# An antibody interface with the chaperone NapD

The starting design was an antibody Fv set against a helix and the neighbouring strands of the chaperone NapD from Azoarcus sp.

Target sequence: MLEDIEVHVTGVLVQALPDHVQAVCVAVANFPEAEVCAVSETGKLVVVCECASADETLALLDRIRDLAGVANVALVYQHTETGAEMDEEINDEADPPRVH

Starting design: VH: QVQLQESGPGLVAPSQSLSITCTVSGFPKTFRTVNWVRQPPGKGLEWLGMILSNGMAFYNSALKSRLSISKDNSKSQVFLKMNSLHTDDTARYYCARRSGGNRYYWGQGTTLTVSS VL: DIVLTQSPASLSASVGETVTITCRASGNVYGGLAWYQQKQGKSPQLLVYYADRLEDGVPSRFSGSGSGTQYSLKINSLQPDDFGSYYCQHNLGEPKTFGGGTKLEIK

Here is the predicted structure of the unmutated complex.
């Protein structure tokens, strides 16, 4: 299973309209592939998406863009791993960033 | 069905370091965020931190100077490391995996006792 | 960080009664609130997610409600198996904070 599966990790910044912040948060969190990592009072969401393919990644981003109340989705980070590559600690020199 | 199993040393002396392992089993399609939570005897739940599949980790701010979370995907394992243990660190330690709908599923937990 | 204030801290009730447990957040949690049941010696078990959605296999006598900063868990017609501890959790964003818990005991 792991050797045949890619993991596509994509960081996005989602801007929700002010009166849609909660609805957007709930809708994004409903995707099993998406983790809402932070929400600001101005309606910005930091979202990490994990998908098995580039096609699934693009489809998920399109679904997020199509949610009612989403004004913008900006790609911040994109990385693809295979099962074997996931064992190599691809970010050797980076400390984990702090969110908040 | 995906399951989580925590394992650790059980008993550790104060001032030493802890390493607890969370092993994920089953047939996951993709690696998901794993959280660490502890519960001292007779007390409530305390979130310790989490790790994403890409190795980004986030920590409880009160504990972060002593915590490190890392992973080994080849073994489907996540590690919680804590330095400079106190007797107050005595607790049951859980790992939890996120699923859709922001639902979290927990392992059975492993008990750590910090005592001389 | 969001602080969750859960009340009451303990509650005694009889089988067949209806009880309500509340969880107040120090700020908006955007519906990212879950309820867990924990029986003594066991890990927490998910009851409710998104504030008002029941997890599969949870009896319909459990219900969650609320929005903004005010949330509740209601248990209709208590059964013997319902006694234990209950926790709310904020889990949309980090940190994933927990309420202090409510211990539900048989009267």
């Amino acid at each position: 299973m792991l050797e045949d599966i890619e993991v596509h990790v994509t960081g996005v910044l989602v801007q929700a309209l002010p009166d849609h912040v909660q609805a957007v948060c709930v809708a994004v969190a409903n995707f099993p592939e998406a983790e809402v990592c932070a929400v600001s009072e101005t309606g910005k969401l930091v979202v990490v998406c994990e998908c098995a393919s580039a096609d699934e990644t693009l489809a998920l981003l399109d679904r997020i863009r199509d949610l009612a109340g989403v004004a913008n989705v900006a790609l911040v980070y994109q990385h693809t791993e295979t099962g074997a590559e996931m064992d190599e600690e691809i970010n050797d020199e980076a400390d984990p960033p702090r969110v908040h | 069905q995906v399951q989580l199993q925590e394992s650790g040393p059980g008993l550790v002396a104060p001032s030493q370091s802890l390493s607890i392992t969370c092993t994920v089993s089953g047939f996951p399609k993709t690696f998901r965020t794993v959280n660490w939570v502890r519960q001292p005897p007779g007390k409530g739940l305390e979130w310790l931190g989490m790790i994403l599949s890409n190795g980004m980790a986030f920590y409880n701010s009160a504990l972060k100077s002593r915590l490190s979370i890392s992973k080994d995907n080849s073994k489907s394992q996540v590690f919680l490391k804590m330095n400079s243990l106190h007797t107050d660190d005595t607790a049951r330690y859980y790992c939890a995996r996120r699923s859709g709908g922001n639902r979290y599923y927990w392992g059975q937990g492993t008990t750590l006792t910090v005592s001389s | 960080d969001i602080v969750l204030t859960q009340s009451p801290a303990s509650l005694s009730a009889s089988v067949g009664e209806t009880v309500t447990i509340t969880c107040r957040a120090s700020g908006n949690v955007y519906g990212g609130l879950a309820w867990y049941q924990q029986k003594q010696g066991k890990s927490p078990q998910l009851l409710v997610y998104y504030a008002d959605r029941l997890e599969d296999g949870v009896p319909s006598r459990f219900s969650g409600s609320g929005s903004g900063t005010q949330y509740s868990l209601k248990i209709n017609s208590l059964q013997p198996d319902d006694f234990g501890s209950y926790y709310c959790q904020h889990n949309l964003g980090e940190p994933k904070t927990f309420g202090g818990g409510t211990k539900l005991e048989i009267k």

All structures and binding outcomes here were computed, not measured. Numbering is sequential along each chain, and binder residues are marked heavy or light.

Light Tyr30, Tyr50 and Leu92 covered the target helix running from Val21 to Asn30. Heavy Arg98, heavy Thr33 and light Lys96 converged on target Glu35, while heavy CDR-H2 lay near target Val9, Val48 and Glu50. Each trial made one mutation in the current lead, the best design up to that point.

## The helix face and CDR-H2

Predicted affinity for the target improved greatly after light Y50F, which became the current lead. The tyrosine had rested on target Val26, Ala29 and Asn30, hydrogen bonding to the backbone of the last two. Phenylalanine gave up those bonds but kept the packing, suggesting that the hydroxyl did not repay the cost of shedding its water.

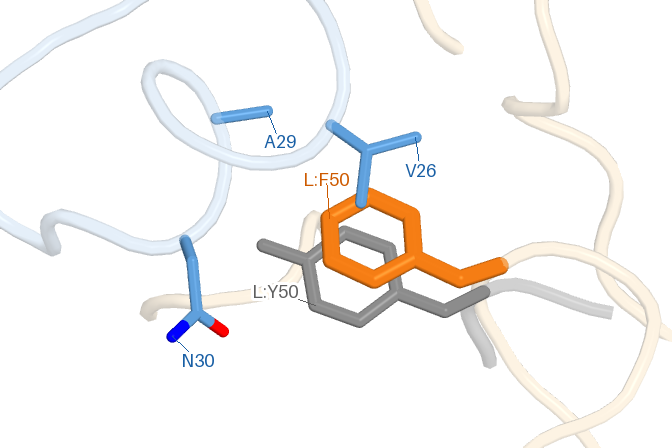
Light Y50F beside target Val26, Ala29 and Asn30, with the old side chain gray, the new one orange and target residues blue. In every panel, a dashed line is a polar contact in that particular model; a bond that most other predictions lack is treated as absent in the text.

Judged against the current lead, heavy N54H conferred improved predicted binding and was carried forward. Asparagine had touched target Val9 and Val48 and hydrogen bonded to Tyr77; histidine kept only Val9. Heavy Asn102 settled against target Ala29 as heavy Gly101 lost its backbone bond there. These contacts did not readily explain the gain.

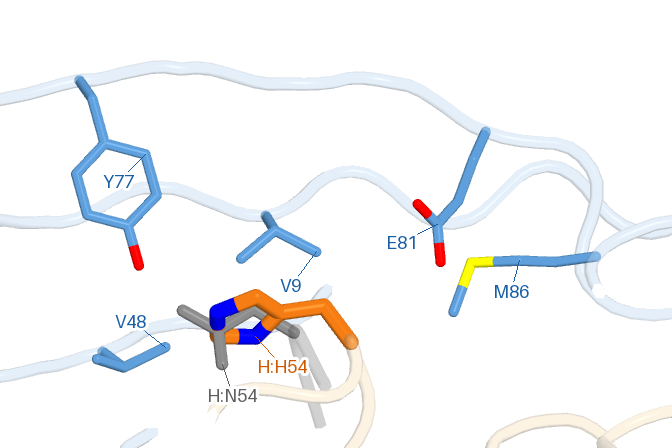
Heavy N54H with target Val9, Val48 and Tyr77.

The heavy F58W variant tied with the current lead on predicted affinity and was not kept. Tryptophan retained phenylalanine's contact with target Cys37 and reached Pro96 and Pro97, but the binder shifted and heavy Asn102 left target Ala29. The larger ring brought no evident net benefit.

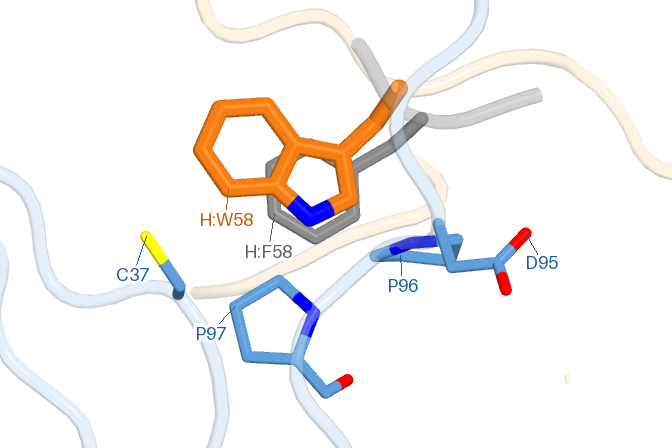
Heavy F58W with target Cys37, Pro96 and Pro97.

For light L92R, computed affinity was far lower than the current lead's. Leucine had nestled against target Cys25 and Val36, whereas with arginine the complex could not be modelled reliably. A long, charged side chain probably suited this nonpolar patch poorly.

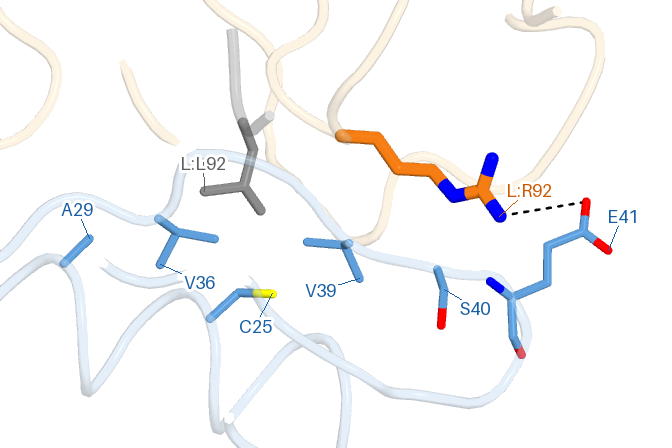
Light L92R with target Cys25 and Val36.

Modelled affinity was reduced after light R53H. The CDR-L2 arginine had only grazed target Val26 and Asn30, and histidine made no consistent contact. Heavy Asn102 also left target Ala29, but such marginal contacts gave no clear reason for the decline.

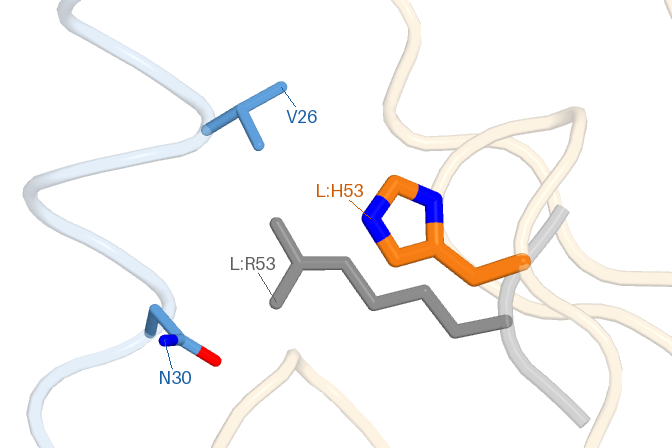
Light R53H near target Val26 and Asn30.

## CDR-H3 and the target's glutamates

Relative to the current lead, heavy R98E conferred greatly diminished predicted binding. Arginine had formed a salt bridge with target Glu35 and hydrogen bonds to the backbone of Ala29, Pro32 and Ala34. Glutamate could not donate those bonds and put a negative charge beside Glu35, which likely explained both the loss and the binder's displacement.

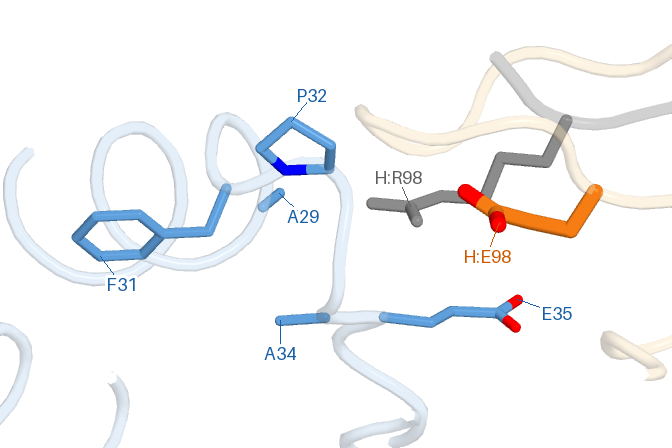
Heavy R98E with target Ala29, Pro32, Ala34 and Glu35.

The heavy G101W variant lost to the current lead on predicted affinity. Where glycine had hardly met the helix, tryptophan lay against target Val26 and Asn30 and hydrogen bonded to Ala29 and Asn30. However, the binder moved, separating light Tyr30 from target Cys25 and light Phe50 from Asn30. The bulky ring apparently gained its contacts at the expense of existing ones.

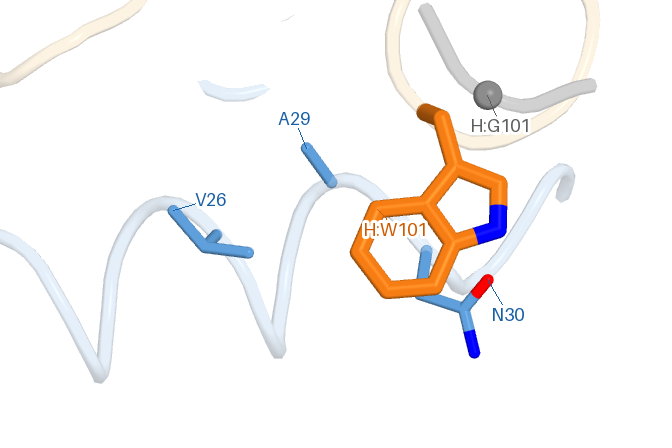
Heavy G101W with target Val26, Ala29 and Asn30.

With heavy S53L, computed affinity was higher, and this variant became the current lead. Serine's side-chain hydrogen bond to target Glu50 gave way to a backbone one, while leucine reached target Val7. The binder resettled, with heavy Arg32 and His54 also bonding to Glu50. Leucine thus seemed to add nonpolar contact while leaving the glutamate well partnered.

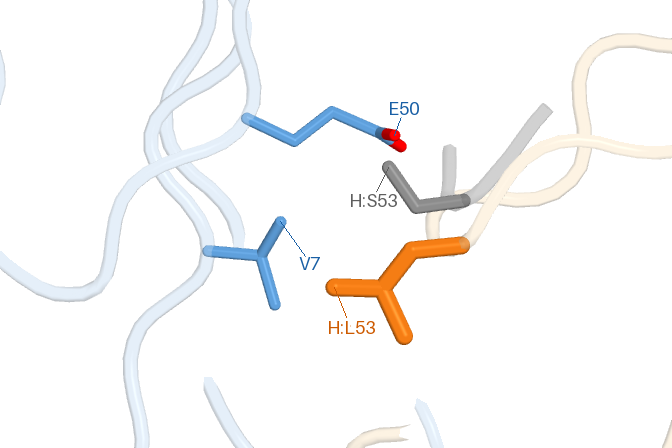
Heavy S53L with target Val7 and Glu50.

Predicted affinity fell sharply after heavy N102R. Asparagine had sat against target Ala29, but arginine merely brushed Asn30. Heavy Thr33 lost its bond to target Glu35, and heavy Arg98 its bonds to the backbone of Ala29 and Pro32. The longer side chain probably disrupted this polar network.

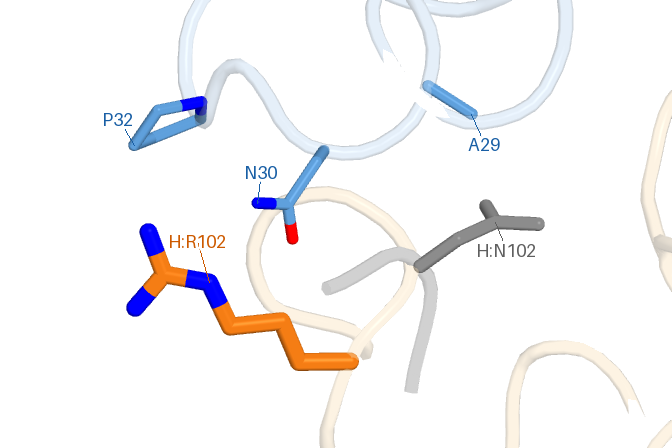
Heavy N102R with target Ala29, Asn30 and Pro32.

## CDR-L3 along the target strand

Compared with the current lead, light G93K conferred diminished predicted binding. Glycine had paired backbone to backbone with target Val36, whereas lysine only skimmed Val39. The adjacent backbone bond from light Glu94 to target Cys37 also disappeared, suggesting that the pairing relied on glycine's small size or flexibility.

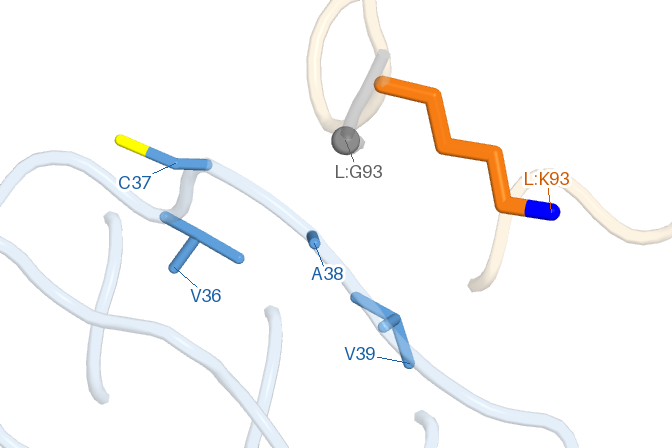
Light G93K with target Val36, Cys37 and Val39.

The light E94L variant also lost on modelled affinity. Leucine preserved glutamate's backbone bond to target Cys37 and added side-chain contact with it, although the binder shifted. The contacts alone did not account for the result.

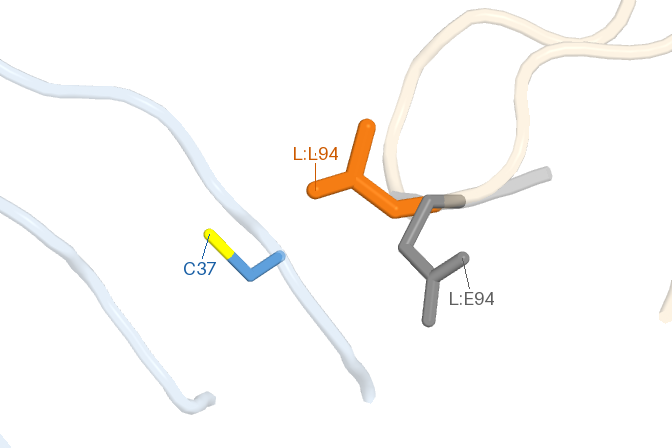
Light E94L beside target Cys37.

## Side chains around the Glu50 and Ala29 contacts

For heavy L53Y, predicted affinity was similar to that of the current lead, which was retained. Like leucine, tyrosine touched target Val7 and bonded to Glu50 through its backbone. As the binder shifted, heavy Phe31 gained contact with target Ile5, Val7 and Glu50, while heavy Arg32 lost Glu33 and Glu50. These changes may have cancelled out.

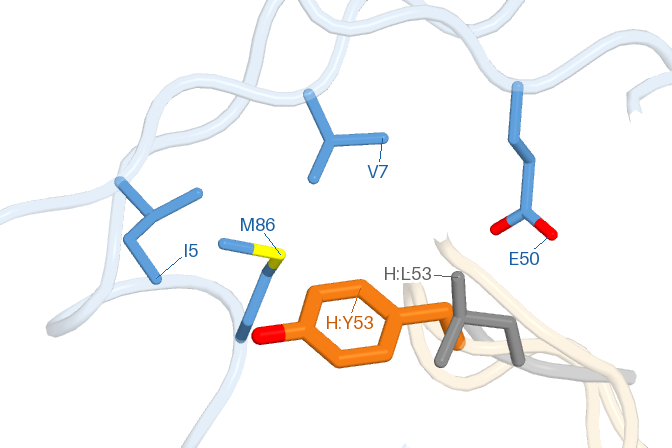
Heavy L53Y with target Ile5, Val7 and Glu50.

Computed affinity was reduced after heavy N102Y. Tyrosine kept the contact with target Ala29 and added hydrogen bonds to Glu35 and the Val36 backbone. Yet heavy Arg98 lost its bond to target Pro32 and its close packing against Glu35, so the new bonds probably did not compensate for crowding it.

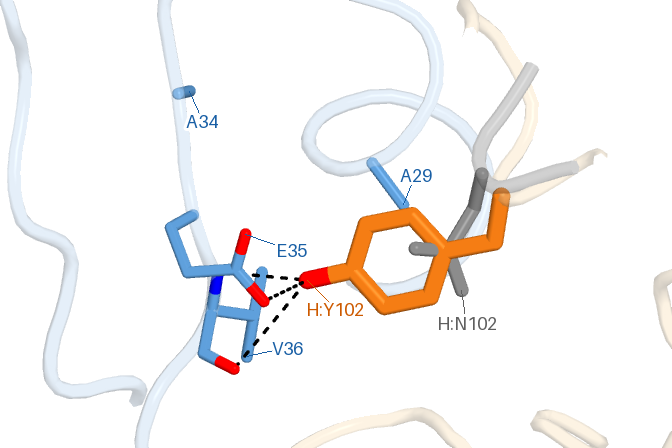
Heavy N102Y with target Ala29, Glu35 and Val36.

Judged against the current lead, heavy H54I conferred diminished predicted binding. In this background, histidine touched target Val9 and Glu50 and bonded to Glu50 through both backbone and side chain. Isoleucine kept Val9 and the backbone bond and reached target Glu81, but could not supply the side-chain bond, a plausible cause of the decline.

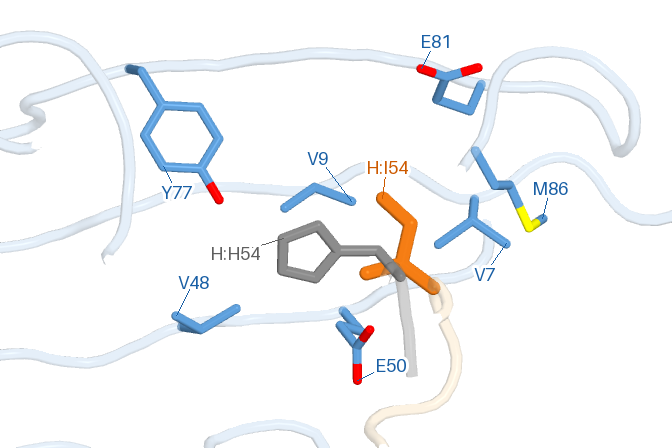
Heavy H54I with target Val9, Glu50 and Glu81.

The light Y30F variant tied on predicted affinity and was not adopted. Although the binder moved, both rings covered target Val21, Gln22, Cys25 and Val39. The ring therefore appeared to provide the contact, with the hydroxyl contributing little.

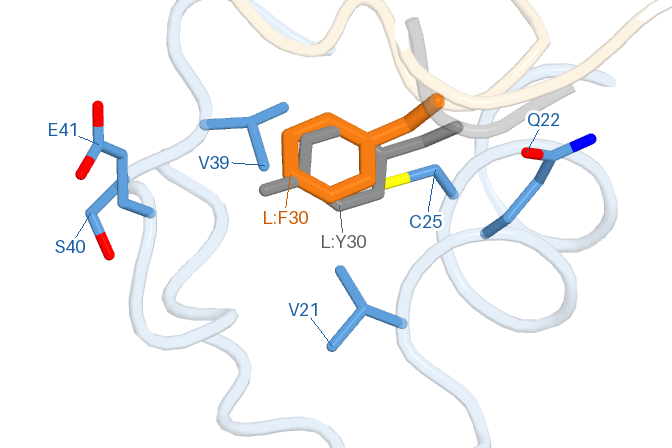
Light Y30F with target Val21, Gln22, Cys25 and Val39.

With heavy N102W, modelled affinity was lower than the current lead's. Tryptophan leaned on target Asn30 in place of Ala29, the binder shifted, and light Phe50 lost Asn30. As with arginine and tyrosine here, heavy Arg98 lost its bond to target Pro32, pointing to limited room at this position.

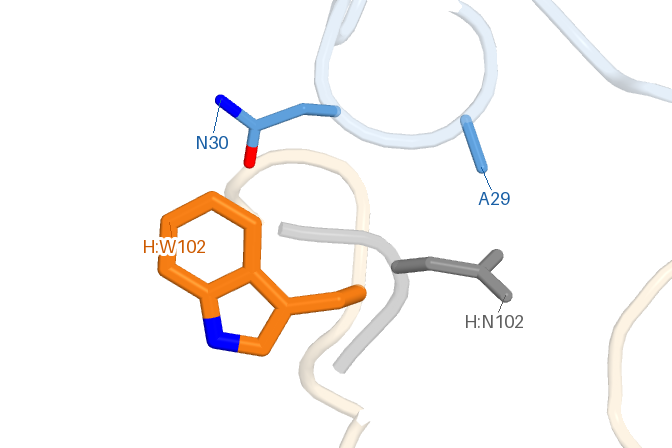
Heavy N102W with target Ala29 and Asn30.

Predicted affinity dropped steeply after heavy H54D. Aspartate touched target Val9 and bonded to Tyr77, much as the original asparagine had, but lost histidine's contacts with Glu50. Heavy Arg32 also released target Glu33 and Glu50. A negative charge near this acidic surface may explain why the penalty exceeded isoleucine's.

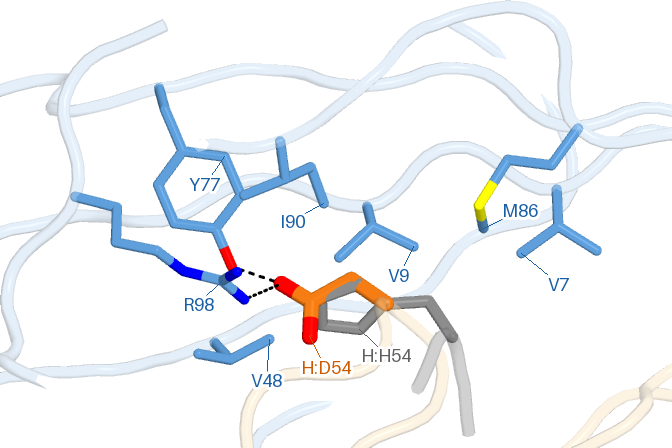
Heavy H54D with target Val9, Val48 and Tyr77.

Relative to the current lead, heavy G101S conferred no appreciable change in predicted binding and was not kept. Serine added a hydrogen bond to target Asn30 that glycine had lacked, while heavy Arg98 lost some packing against target Glu35. Unlike tryptophan, a small side chain seemed to be tolerated.

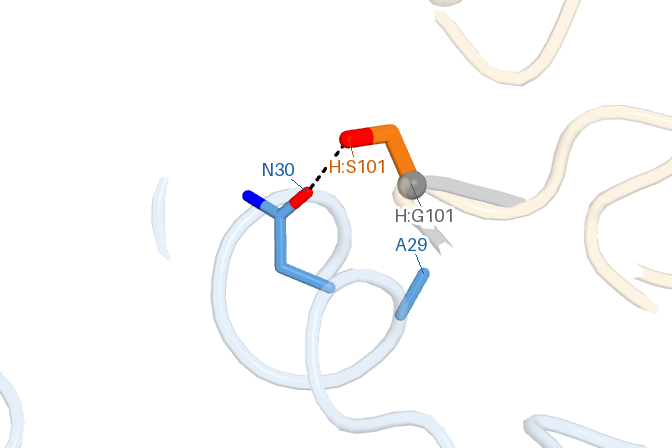
Heavy G101S with target Ala29 and Asn30.

## The interface as a whole

The best design combined light Y50F, heavy N54H and heavy S53L. Its interface was modelled with confidence, and its predicted binding far exceeded that of the starting design.

Final design: VH: QVQLQESGPGLVAPSQSLSITCTVSGFPKTFRTVNWVRQPPGKGLEWLGMILLHGMAFYNSALKSRLSISKDNSKSQVFLKMNSLHTDDTARYYCARRSGGNRYYWGQGTTLTVSS VL: DIVLTQSPASLSASVGETVTITCRASGNVYGGLAWYQQKQGKSPQLLVYFADRLEDGVPSRFSGSGSGTQYSLKINSLQPDDFGSYYCQHNLGEPKTFGGGTKLEIK

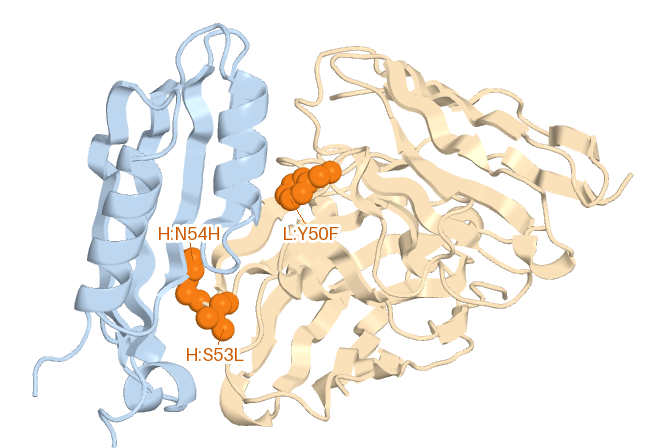
The final complex, with the target pale blue, the binder pale orange and side chains differing from the start as orange spheres.

Along the NapD helix, the predictions favored nonpolar cover: phenylalanine at light 50, leucine at light 92, and either tyrosine or phenylalanine at light 30. At target Glu35 they favored heavy Arg98, whose positive charge and backbone contacts were accompanied by bonds to Glu35 from heavy Thr33 and light Lys96, neither of which was varied. Glycine at light 93 suited backbone pairing with the target strand. Near target Val7 and Glu50, the preference was for leucine or tyrosine at heavy 53 and a hydrogen-bonding histidine at heavy 54.

The predictions disfavored acidic side chains at heavy 54 and 98, long basic ones at light 92 and 93, and bulk at heavy 101 and 102. Light Arg53 and Glu94 were also better left in place, for less clear reasons. Overall, they favored a binder that covered the target's nonpolar patches and partnered its glutamates without crowding the contacts around heavy Arg98.